The target is an antitoxin Xre/MbcA/ParS-like toxin-binding domain-containing protein from bacteria.

Target sequence: MSVPANQVLNLQSDQTRKDLARTVAALFEKWGLSAEEQLLLLGMSPESRKVLPQYRRGERALPNAPDTLARVGYLLGIHKGLRLLFPESEALRFGWVKLRNRVLEGHTPLEVMLTDGLLGVARIARFIDFQRGQ

Starting nanobody, numbered sequentially along its chain: QVQLQESGGGLVQAGGSLRLSCAVSGSIRSLNFMDWYRQAPGKQRELVASLLGVDLTGYADSVKGRFTITRDNAKNTVYLQMNSLKPEDTAVYYCHAERMTGSGTYRSDHYWGQGTQVTVSS

Folding the sequences together gives this model.
């Protein structure tokens, strides 16, 4: 018995990273983020502004870089958790990142993510997982 | 424009397995999220499994470790593999998809299948 060649479906393919780029860029627009905020969440320099429309249109793959892929995984994971927490409210699912939160010491989830880089994004992802556990 | 059609439901004994399929008309790549929901009699519809992109999955706590959502872009199909089924899993299962459109709006395009019945007997 043999394993078929080319059965590896993973984040290494260009098309997969294009699909992820389009999805996270669409999410950023639903969150109402500025281009600067989008670049900060992706861990990209301000000089990379031109890639954002290409991501949104599905024309450009995310870099095959661990930091970028981790950030996108956490960001999409946050929205996944919000869909589970707020199944009846698109306003909460898409607006939640801009709401002040007592458990976050009065900060918004977006402020935490923008300030603390990858660790901030991961913290908010884990916060959502904790909320679902309670 | 996008249409979803579920199949693979049926009657199964507790501990058994089923695989549900959701065939997508139109391009599956144009959809941002693919999901499975279920609704038991007298209960609200609940999100069971979600696929964000290709590899990012999420599951309701009641099904974690037993259910797996996957996607086959070549066949334009999403699957829900359900193992170790329990009577509590009895429900109508719905395929759902979301396409995020617009800027600064909370509305998305939502597509629903007609549902497929899964019945798990003791």
């Amino acid at each position: 018995m043999s394993v078929p060649a080319n059965q590896v479906l993973n984040l290494q393919s260009d098309q997969t990273r294009k699909d992820l780029a389009r999805t996270v860029a669409a999410l950023f627009e639903k969150w109402g983020l500025s281009a600067e905020e989008q670049l900060l969440l992706l861990g990209m320099s301000p000089e990379s502004r031109k890639v954002l429309p290409q991501y949104r249109r599905g024309e450009r793959a995310l870099p095959n870089a661990p930091d970028t892929l981790a950030r996108v995984g956490y960001l999409l994971g946050i929205h996944k958790g919000l869909r589970l927490l707020f199944p009846e409210s698109e306003a909460l699912r898409f607006g939640w990142v801009k709401l002040r939160n007592r458990v976050l010491e009065g900060h918004t989830p977006l402020e935490v993510m923008l300030t603390d880089g990858l660790l901030g994004v991961a913290r908010i992802a884990r916060f959502i997982d904790f909320q679902r556990g309670q | 424009q996008v249409q979803l059609q579920e199949s693979g439901g049926g009657l199964v004994q507790a501990g058994g397995s089923l695989r549900l399929s959701c065939a997508v008309s139109g391009s599956i790549r144009s959809l941002n999220f693919m999901d499975w929901y279920r609704q038991a009699p007298g209960k609200q519809r609940e999100l069971v499994a979600s696929l964000l992109g290709v590899d990012l999955t999420g599951y309701a706590d009641s099904v974690k470790g037993r259910f797996t959502i996957t996607r086959d872009n070549a066949k334009n199909t999403v699957y829900l593999q359900m193992n170790s089924l329990k009577p509590e899993d009895t429900a109508v299962y719905y395929c759902h998809a979301e396409r995020m459109t617009g800027s600064g709006t909370y509305r998305s395009d939502h597509y629903w299948g007609q549902g497929t019945q899964v019945t798990v007997s003791s």

All structures and binding effects described here are computed, not measured in a laboratory.

The first mutant carries G104I in CDR3, where the binder's Gly104 forms a backbone-to-backbone hydrogen bond with the target's Glu29. Introducing G104I decreases predicted affinity relative to the parent sequence, the best design so far. No reliable pose emerges, perhaps because this loop needs glycine's flexibility. Gly104 stays.

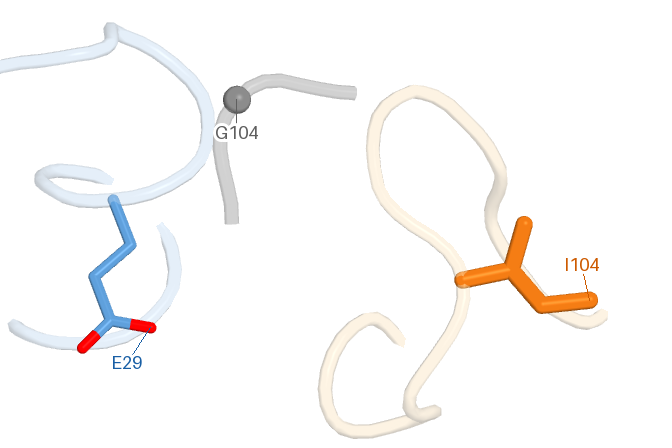
G104I beside the target's Glu29, with the old side chain gray, the new one orange and target residues blue. In every panel, a dashed line is a polar contact in that particular model; the discussion ignores those that don't recur across predictions.

G104Q alters the same glycine, while D35I replaces a CDR1 aspartate that forms a salt bridge with the target's Arg83. If the binder undergoes both mutations, its complex is expected to form far less readily. The pose is uncertain. Isoleucine cannot pair with arginine's charge, but either mutation could be responsible, and both are dropped.

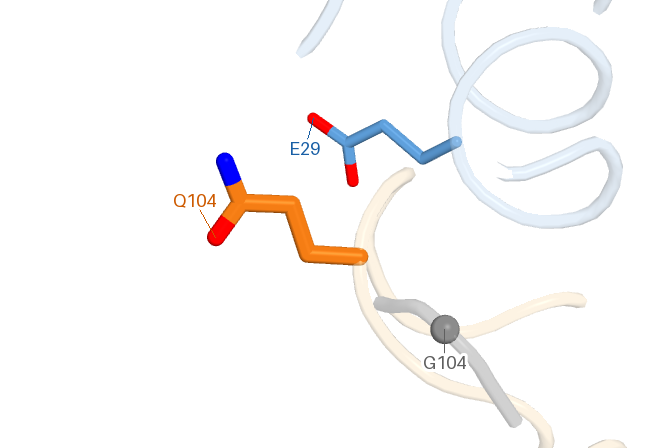
G104Q beside the target's Glu29.

G58N in CDR2 and T105P in CDR3 replace residues that graze the target's Lys80 and Lys30, respectively. Introduced together, they are a major setback for predicted binding. The mutant has no dependable pose and is discarded. Both mutations restrict the backbone, which may distort the loops.

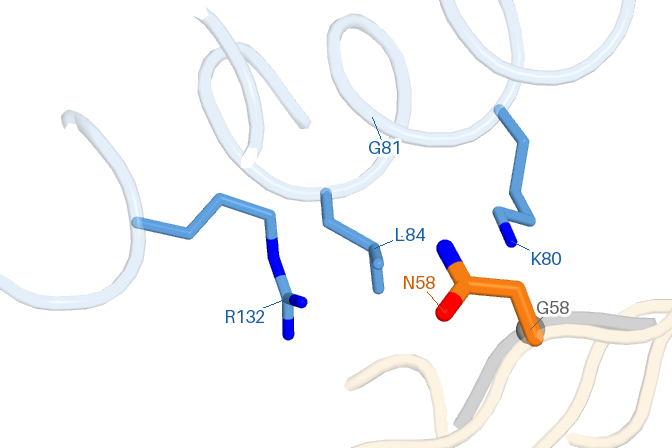
G58N near the target's Lys80, Leu84 and Arg132.

Y59D changes a CDR2 tyrosine that only brushes the target's Arg132. Introducing it increases predicted affinity, and this mutant becomes the parent sequence. Asp59 makes no stable contact, but the binder shifts: its Phe33 takes over from Leu52 against the target's Leu76, while its Val54 and Leu56 reach the target's Gly73 and Tyr74. The benefit appears to be indirect, through better seating.

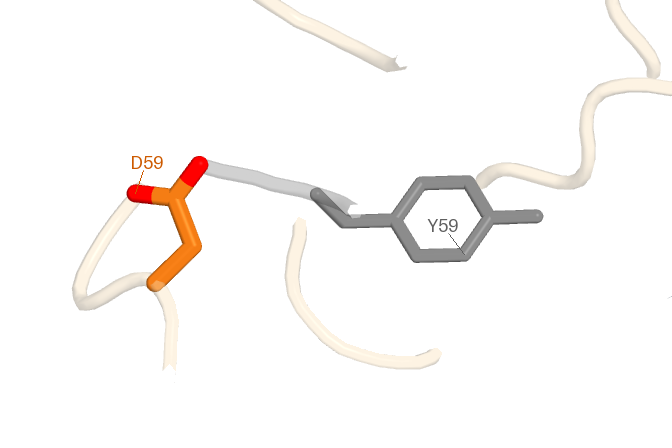
Y59D, with no target residue close enough to show.

G53L replaces a CDR2 glycine lightly touching the target's Lys80, and S103P removes a CDR3 serine hydrogen-bonded to the target's Glu29. With these mutations, the complex is predicted to form much less readily. No trustworthy pose is found, and neither is kept. Leucine may fit poorly, or proline may disrupt CDR3.

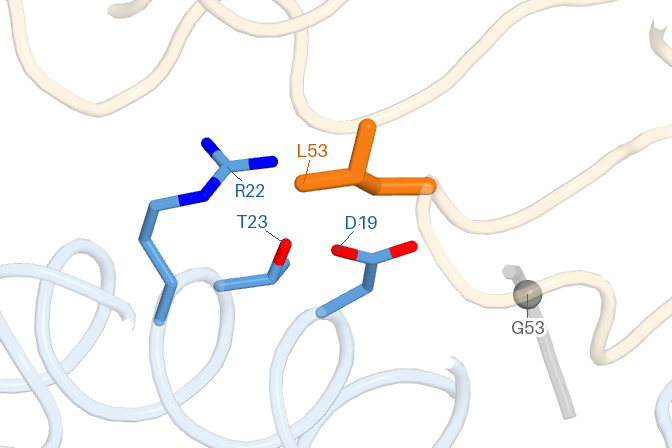
G53L near the target's Asp19, Arg22 and Thr23.

The binder's Gly102, in CDR3, has only glancing contact with the target's Lys30. Introduced here, G102Y is a setback for predicted binding. In a different pose, the tyrosine rests against the target's Pro53 and Arg56 and hydrogen-bonds to the latter. These contacts apparently do not repay the rearrangement, so glycine is retained.

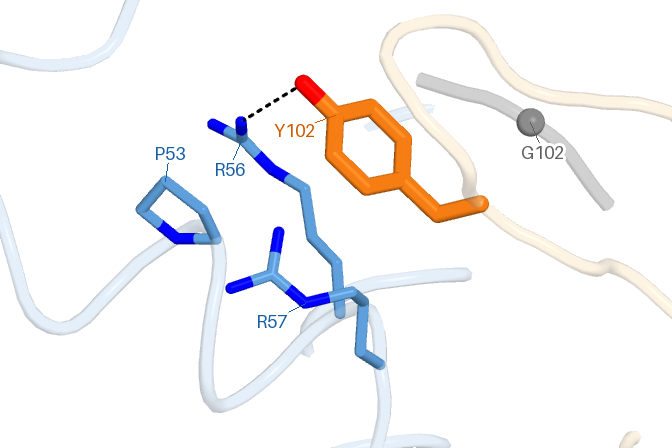
G102Y with the target's Pro53, Arg56 and Arg57.

N32E alters a CDR1 asparagine that lies against the target's Thr23 and shares a backbone hydrogen bond with it. Introducing N32E sharply decreases predicted affinity, and the mutation is rejected. The pose cannot be assigned reliably. A longer, charged side chain probably suits this close contact poorly.

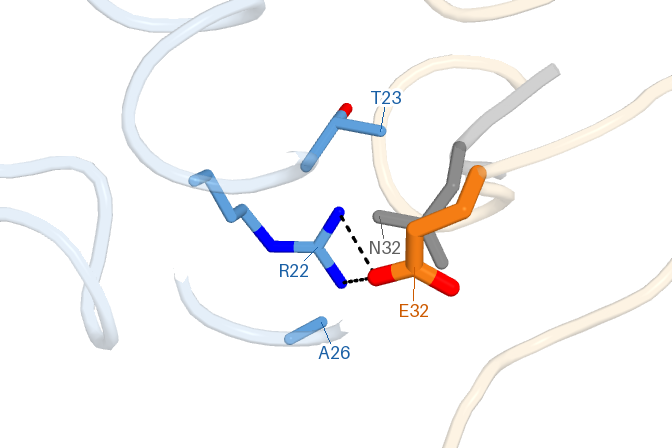
N32E near the target's Arg22, Thr23 and Ala26.

The next mutant combines E98H and S103R in CDR3. The binder's Glu98 contacts and hydrogen-bonds to the target's His79 and forms a salt bridge with its Arg83; the binder's Ser103 bonds to the target's Glu29. After both mutations, the complex is expected to form far less readily, and no clear pose remains. Losing the acid beside Arg83 is a plausible cause, though S103R may contribute. Neither is adopted.

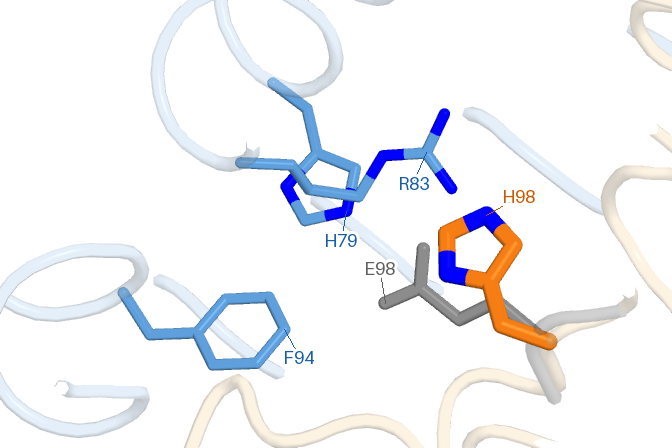
E98H with the target's His79, Arg83 and Phe94.

Y106R replaces a CDR3 tyrosine nestled against the target's Ala91, Phe94 and Gly95. This mutation is an improvement for predicted binding and joins the parent sequence. Arg106 only skims the target's Lys30, Glu90 and Phe94, and the binder loses its Gly104 backbone bond and its Ser108 contact with that phenylalanine. However, its Leu52 gains packing against the target's Leu20 and a backbone hydrogen bond to Lys80. The advantage may therefore arise in CDR2, away from the mutation.

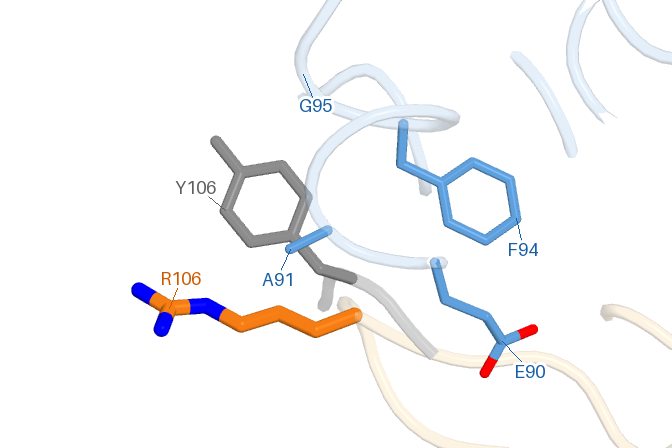
Y106R with the target's Glu90, Ala91, Phe94 and Gly95.

F33H changes a CDR1 phenylalanine seated against the target's Thr23, Leu76, His79 and Lys80. Introducing it greatly decreases predicted affinity and leaves the pose unresolved. Histidine is smaller and more polar, so it likely fills this site less well. Phe33 stays.

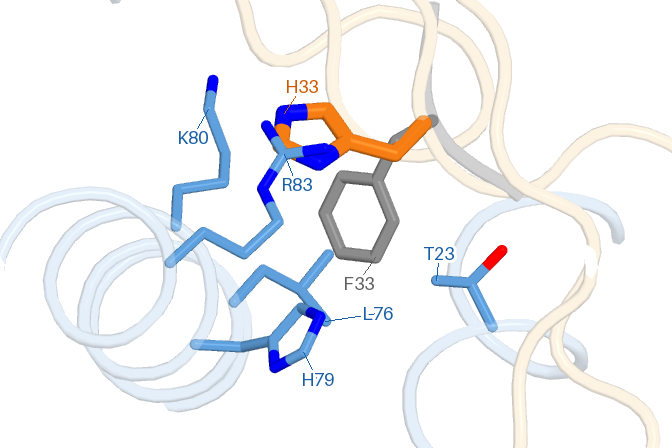
F33H among the target's Thr23, Leu76, His79, Lys80 and Arg83.

D59Y restores the original tyrosine in place of the binder's Asp59, which has no lasting target contact. If the binder undergoes this reversion, its complex is predicted to form much less readily. Tyr59 finds no stable partner either, and the pose shifts. Despite new packing by the binder's Leu52, Val54 and Met100, its Phe33 leaves the target's Leu76 and Lys80, and its Ser50 loses a hydrogen bond to that lysine. Position 59 again seems to influence seating, and aspartate is kept.

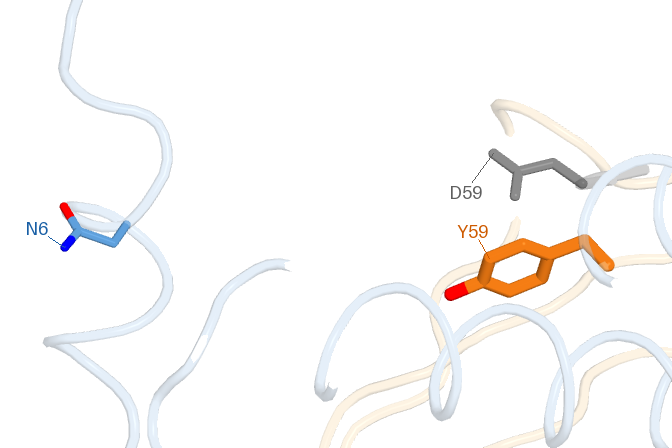
D59Y near the target's Asn6.

S50M replaces that CDR2 serine, which both touches and hydrogen-bonds to the target's Lys80. The mutation is a setback for predicted binding and is dropped. Methionine keeps the packing but loses the bond. As the pose shifts, the binder's Leu52 trades its contacts with the target's Leu9 and Leu20, and its backbone bond to Lys80, for packing on that lysine. The larger side chain may displace CDR2.

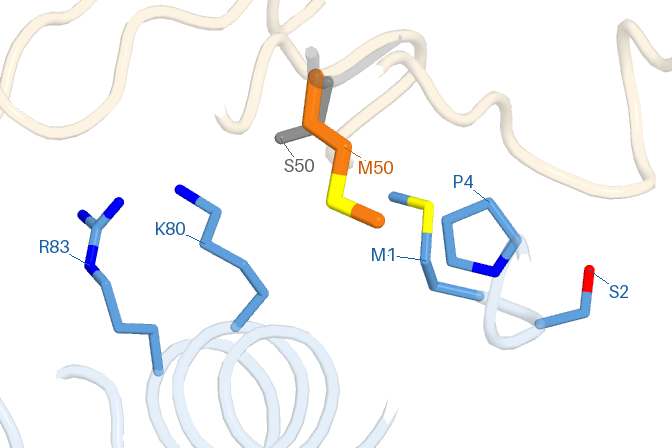
S50M near the target's Pro4, Lys80 and Arg83.

L31Y alters a CDR1 leucine grazing the target's Arg22, while L52R replaces the CDR2 leucine that contacts the target's Leu9 and Leu20 and makes the backbone bond to Lys80. Introducing both leaves predicted affinity essentially unchanged, so the parent sequence stands. Tyr31 remains peripheral, and Arg52 only brushes the target's Gln7, Leu9, Leu20 and Lys80. Leucine's contacts may be dispensable, unless the mutations offset each other.

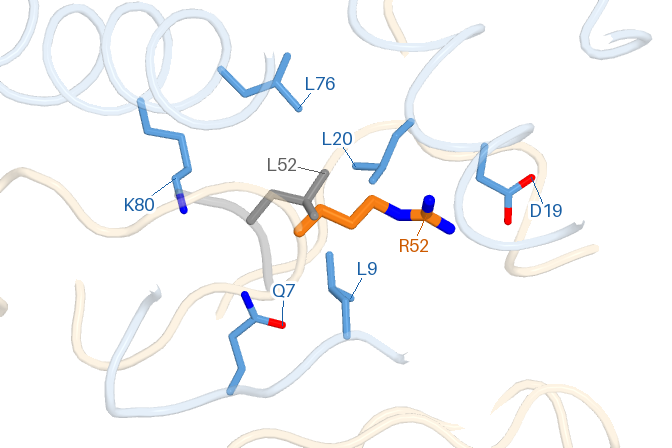
L52R near the target's Gln7, Leu9, Leu20 and Lys80.

L52W changes the same leucine, and D59H replaces the binder's Asp59, still without a steady partner. With this pair, the complex is expected to form far less readily. No convincing pose is obtained, and both are discarded. Tryptophan's rigid bulk, the loss of aspartate, or both could be at fault.

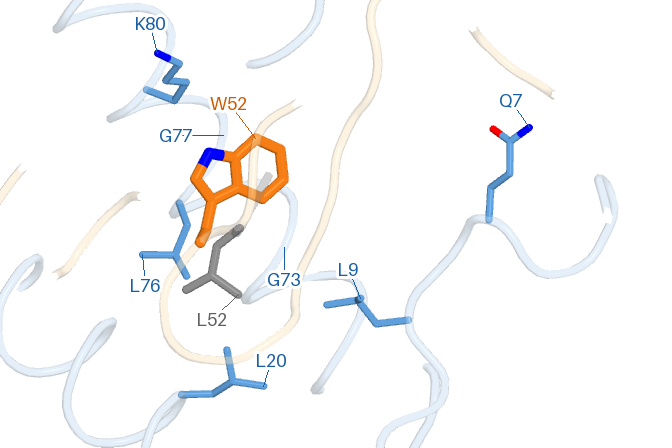
L52W near the target's Leu9, Leu20, Leu76 and Lys80.

G53P and L56S both lie in CDR2, where Gly53 skims the target's Gly73, Gly77 and Lys80, and Leu56 lies against both of those glycines. Together they are an improvement for predicted binding and enter the parent sequence. Pro53 packs against the target's Leu9, Leu11, Leu20 and Gly73, while Ser56 just reaches Lys80. The binder's Leu47 and Met100 gain contact with the target's Lys80 and Phe94, respectively. That lysine loses its contact with the binder's Phe33 and its bond to Ser50, and the binder's Leu52 leaves the target's Leu9. Proline's compact, nonpolar ring plausibly suits this leucine-rich patch, but neither mutation is tested alone.

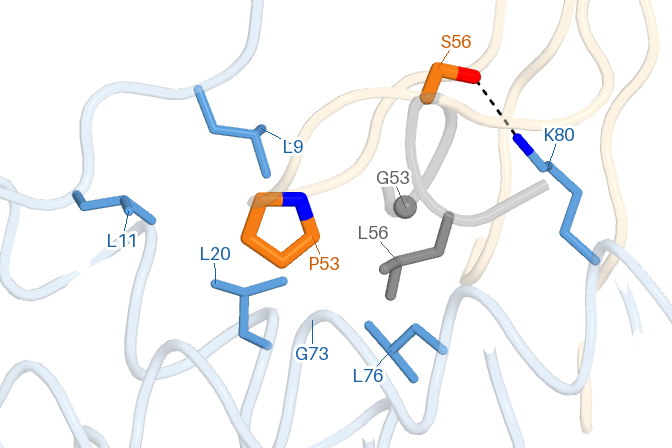
G53P and L56S near the target's Leu9, Leu11, Leu20, Gly73 and Lys80.

H110E replaces a CDR3 histidine hydrogen-bonded to the target's Glu90. Introducing it decreases predicted affinity, so histidine stays. Glu110 forms a salt bridge with the target's Arg93, and other contacts are exchanged, including the loss of the binder's Val54 from the target's Gly73. The bridge may not compensate for placing an acid near Glu90.

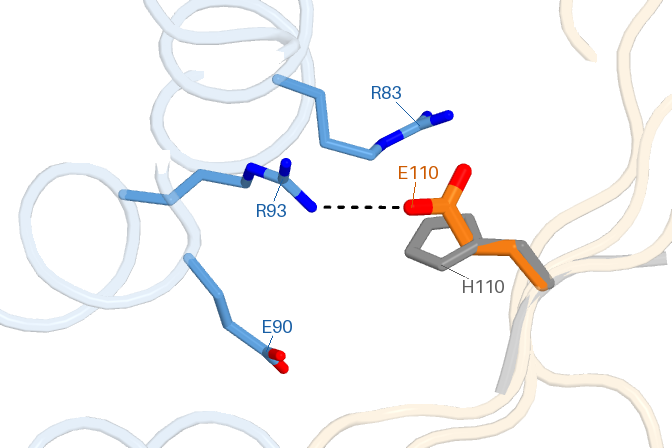
H110E with the target's Arg83, Glu90 and Arg93.

T105G removes a CDR3 threonine that now hydrogen-bonds to the target's Lys30. After this mutation, the complex is predicted to form about as readily, and the parent sequence is retained. The binder's Gly105 and Ser103 make backbone bonds to Lys30, while its Thr101 and Gly102 lose theirs. The lysine seems to accept alternative partners along the loop.

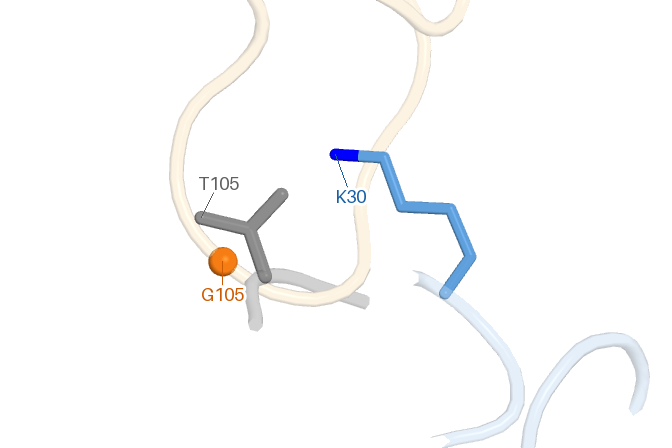
T105G beside the target's Lys30.

The best design carries G53P, L56S, Y59D and Y106R. It is predicted to bind far better than the starting nanobody, and its modelled interface is well defined.

Final sequence: QVQLQESGGGLVQAGGSLRLSCAVSGSIRSLNFMDWYRQAPGKQRELVASLLPVDSTGDADSVKGRFTITRDNAKNTVYLQMNSLKPEDTAVYYCHAERMTGSGTRRSDHYWGQGTQVTVSS

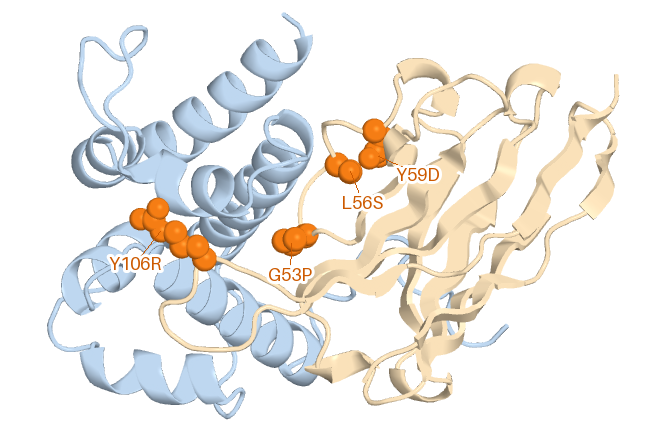
The final complex, with the target pale blue, the binder pale orange and side chains differing from the start as orange spheres.

For this target, the predictions favor phenylalanine at binder position 33 against the target's Thr23, Leu76 and His79, with a short, neutral asparagine at 32. They favor retaining acids at binder positions 35 and 98 opposite the target's Arg83, although both are changed only in double mutants. The binder's Arg29 paired with the target's Asp19, and its nonpolar Met100 against the target's Ala26, Leu27 and Phe94, also carry the modelled interface but are untested.

In CDR2, the preferred combination is proline at 53 facing the target's leucine patch, small serines at 50 and 56, and aspartate at 59. In CDR3, the predictions favor arginine at 106, histidine at 110 beside the target's Glu90, and a flexible backbone offering hydrogen bonds to the target's Lys30. They argue against bulky replacements for the binder's Gly102 and Gly104, an acid at 32 or 110, histidine at 33 and a return to tyrosine at 59. A new contact appears to be worth little if it unsettles the rest of the interface.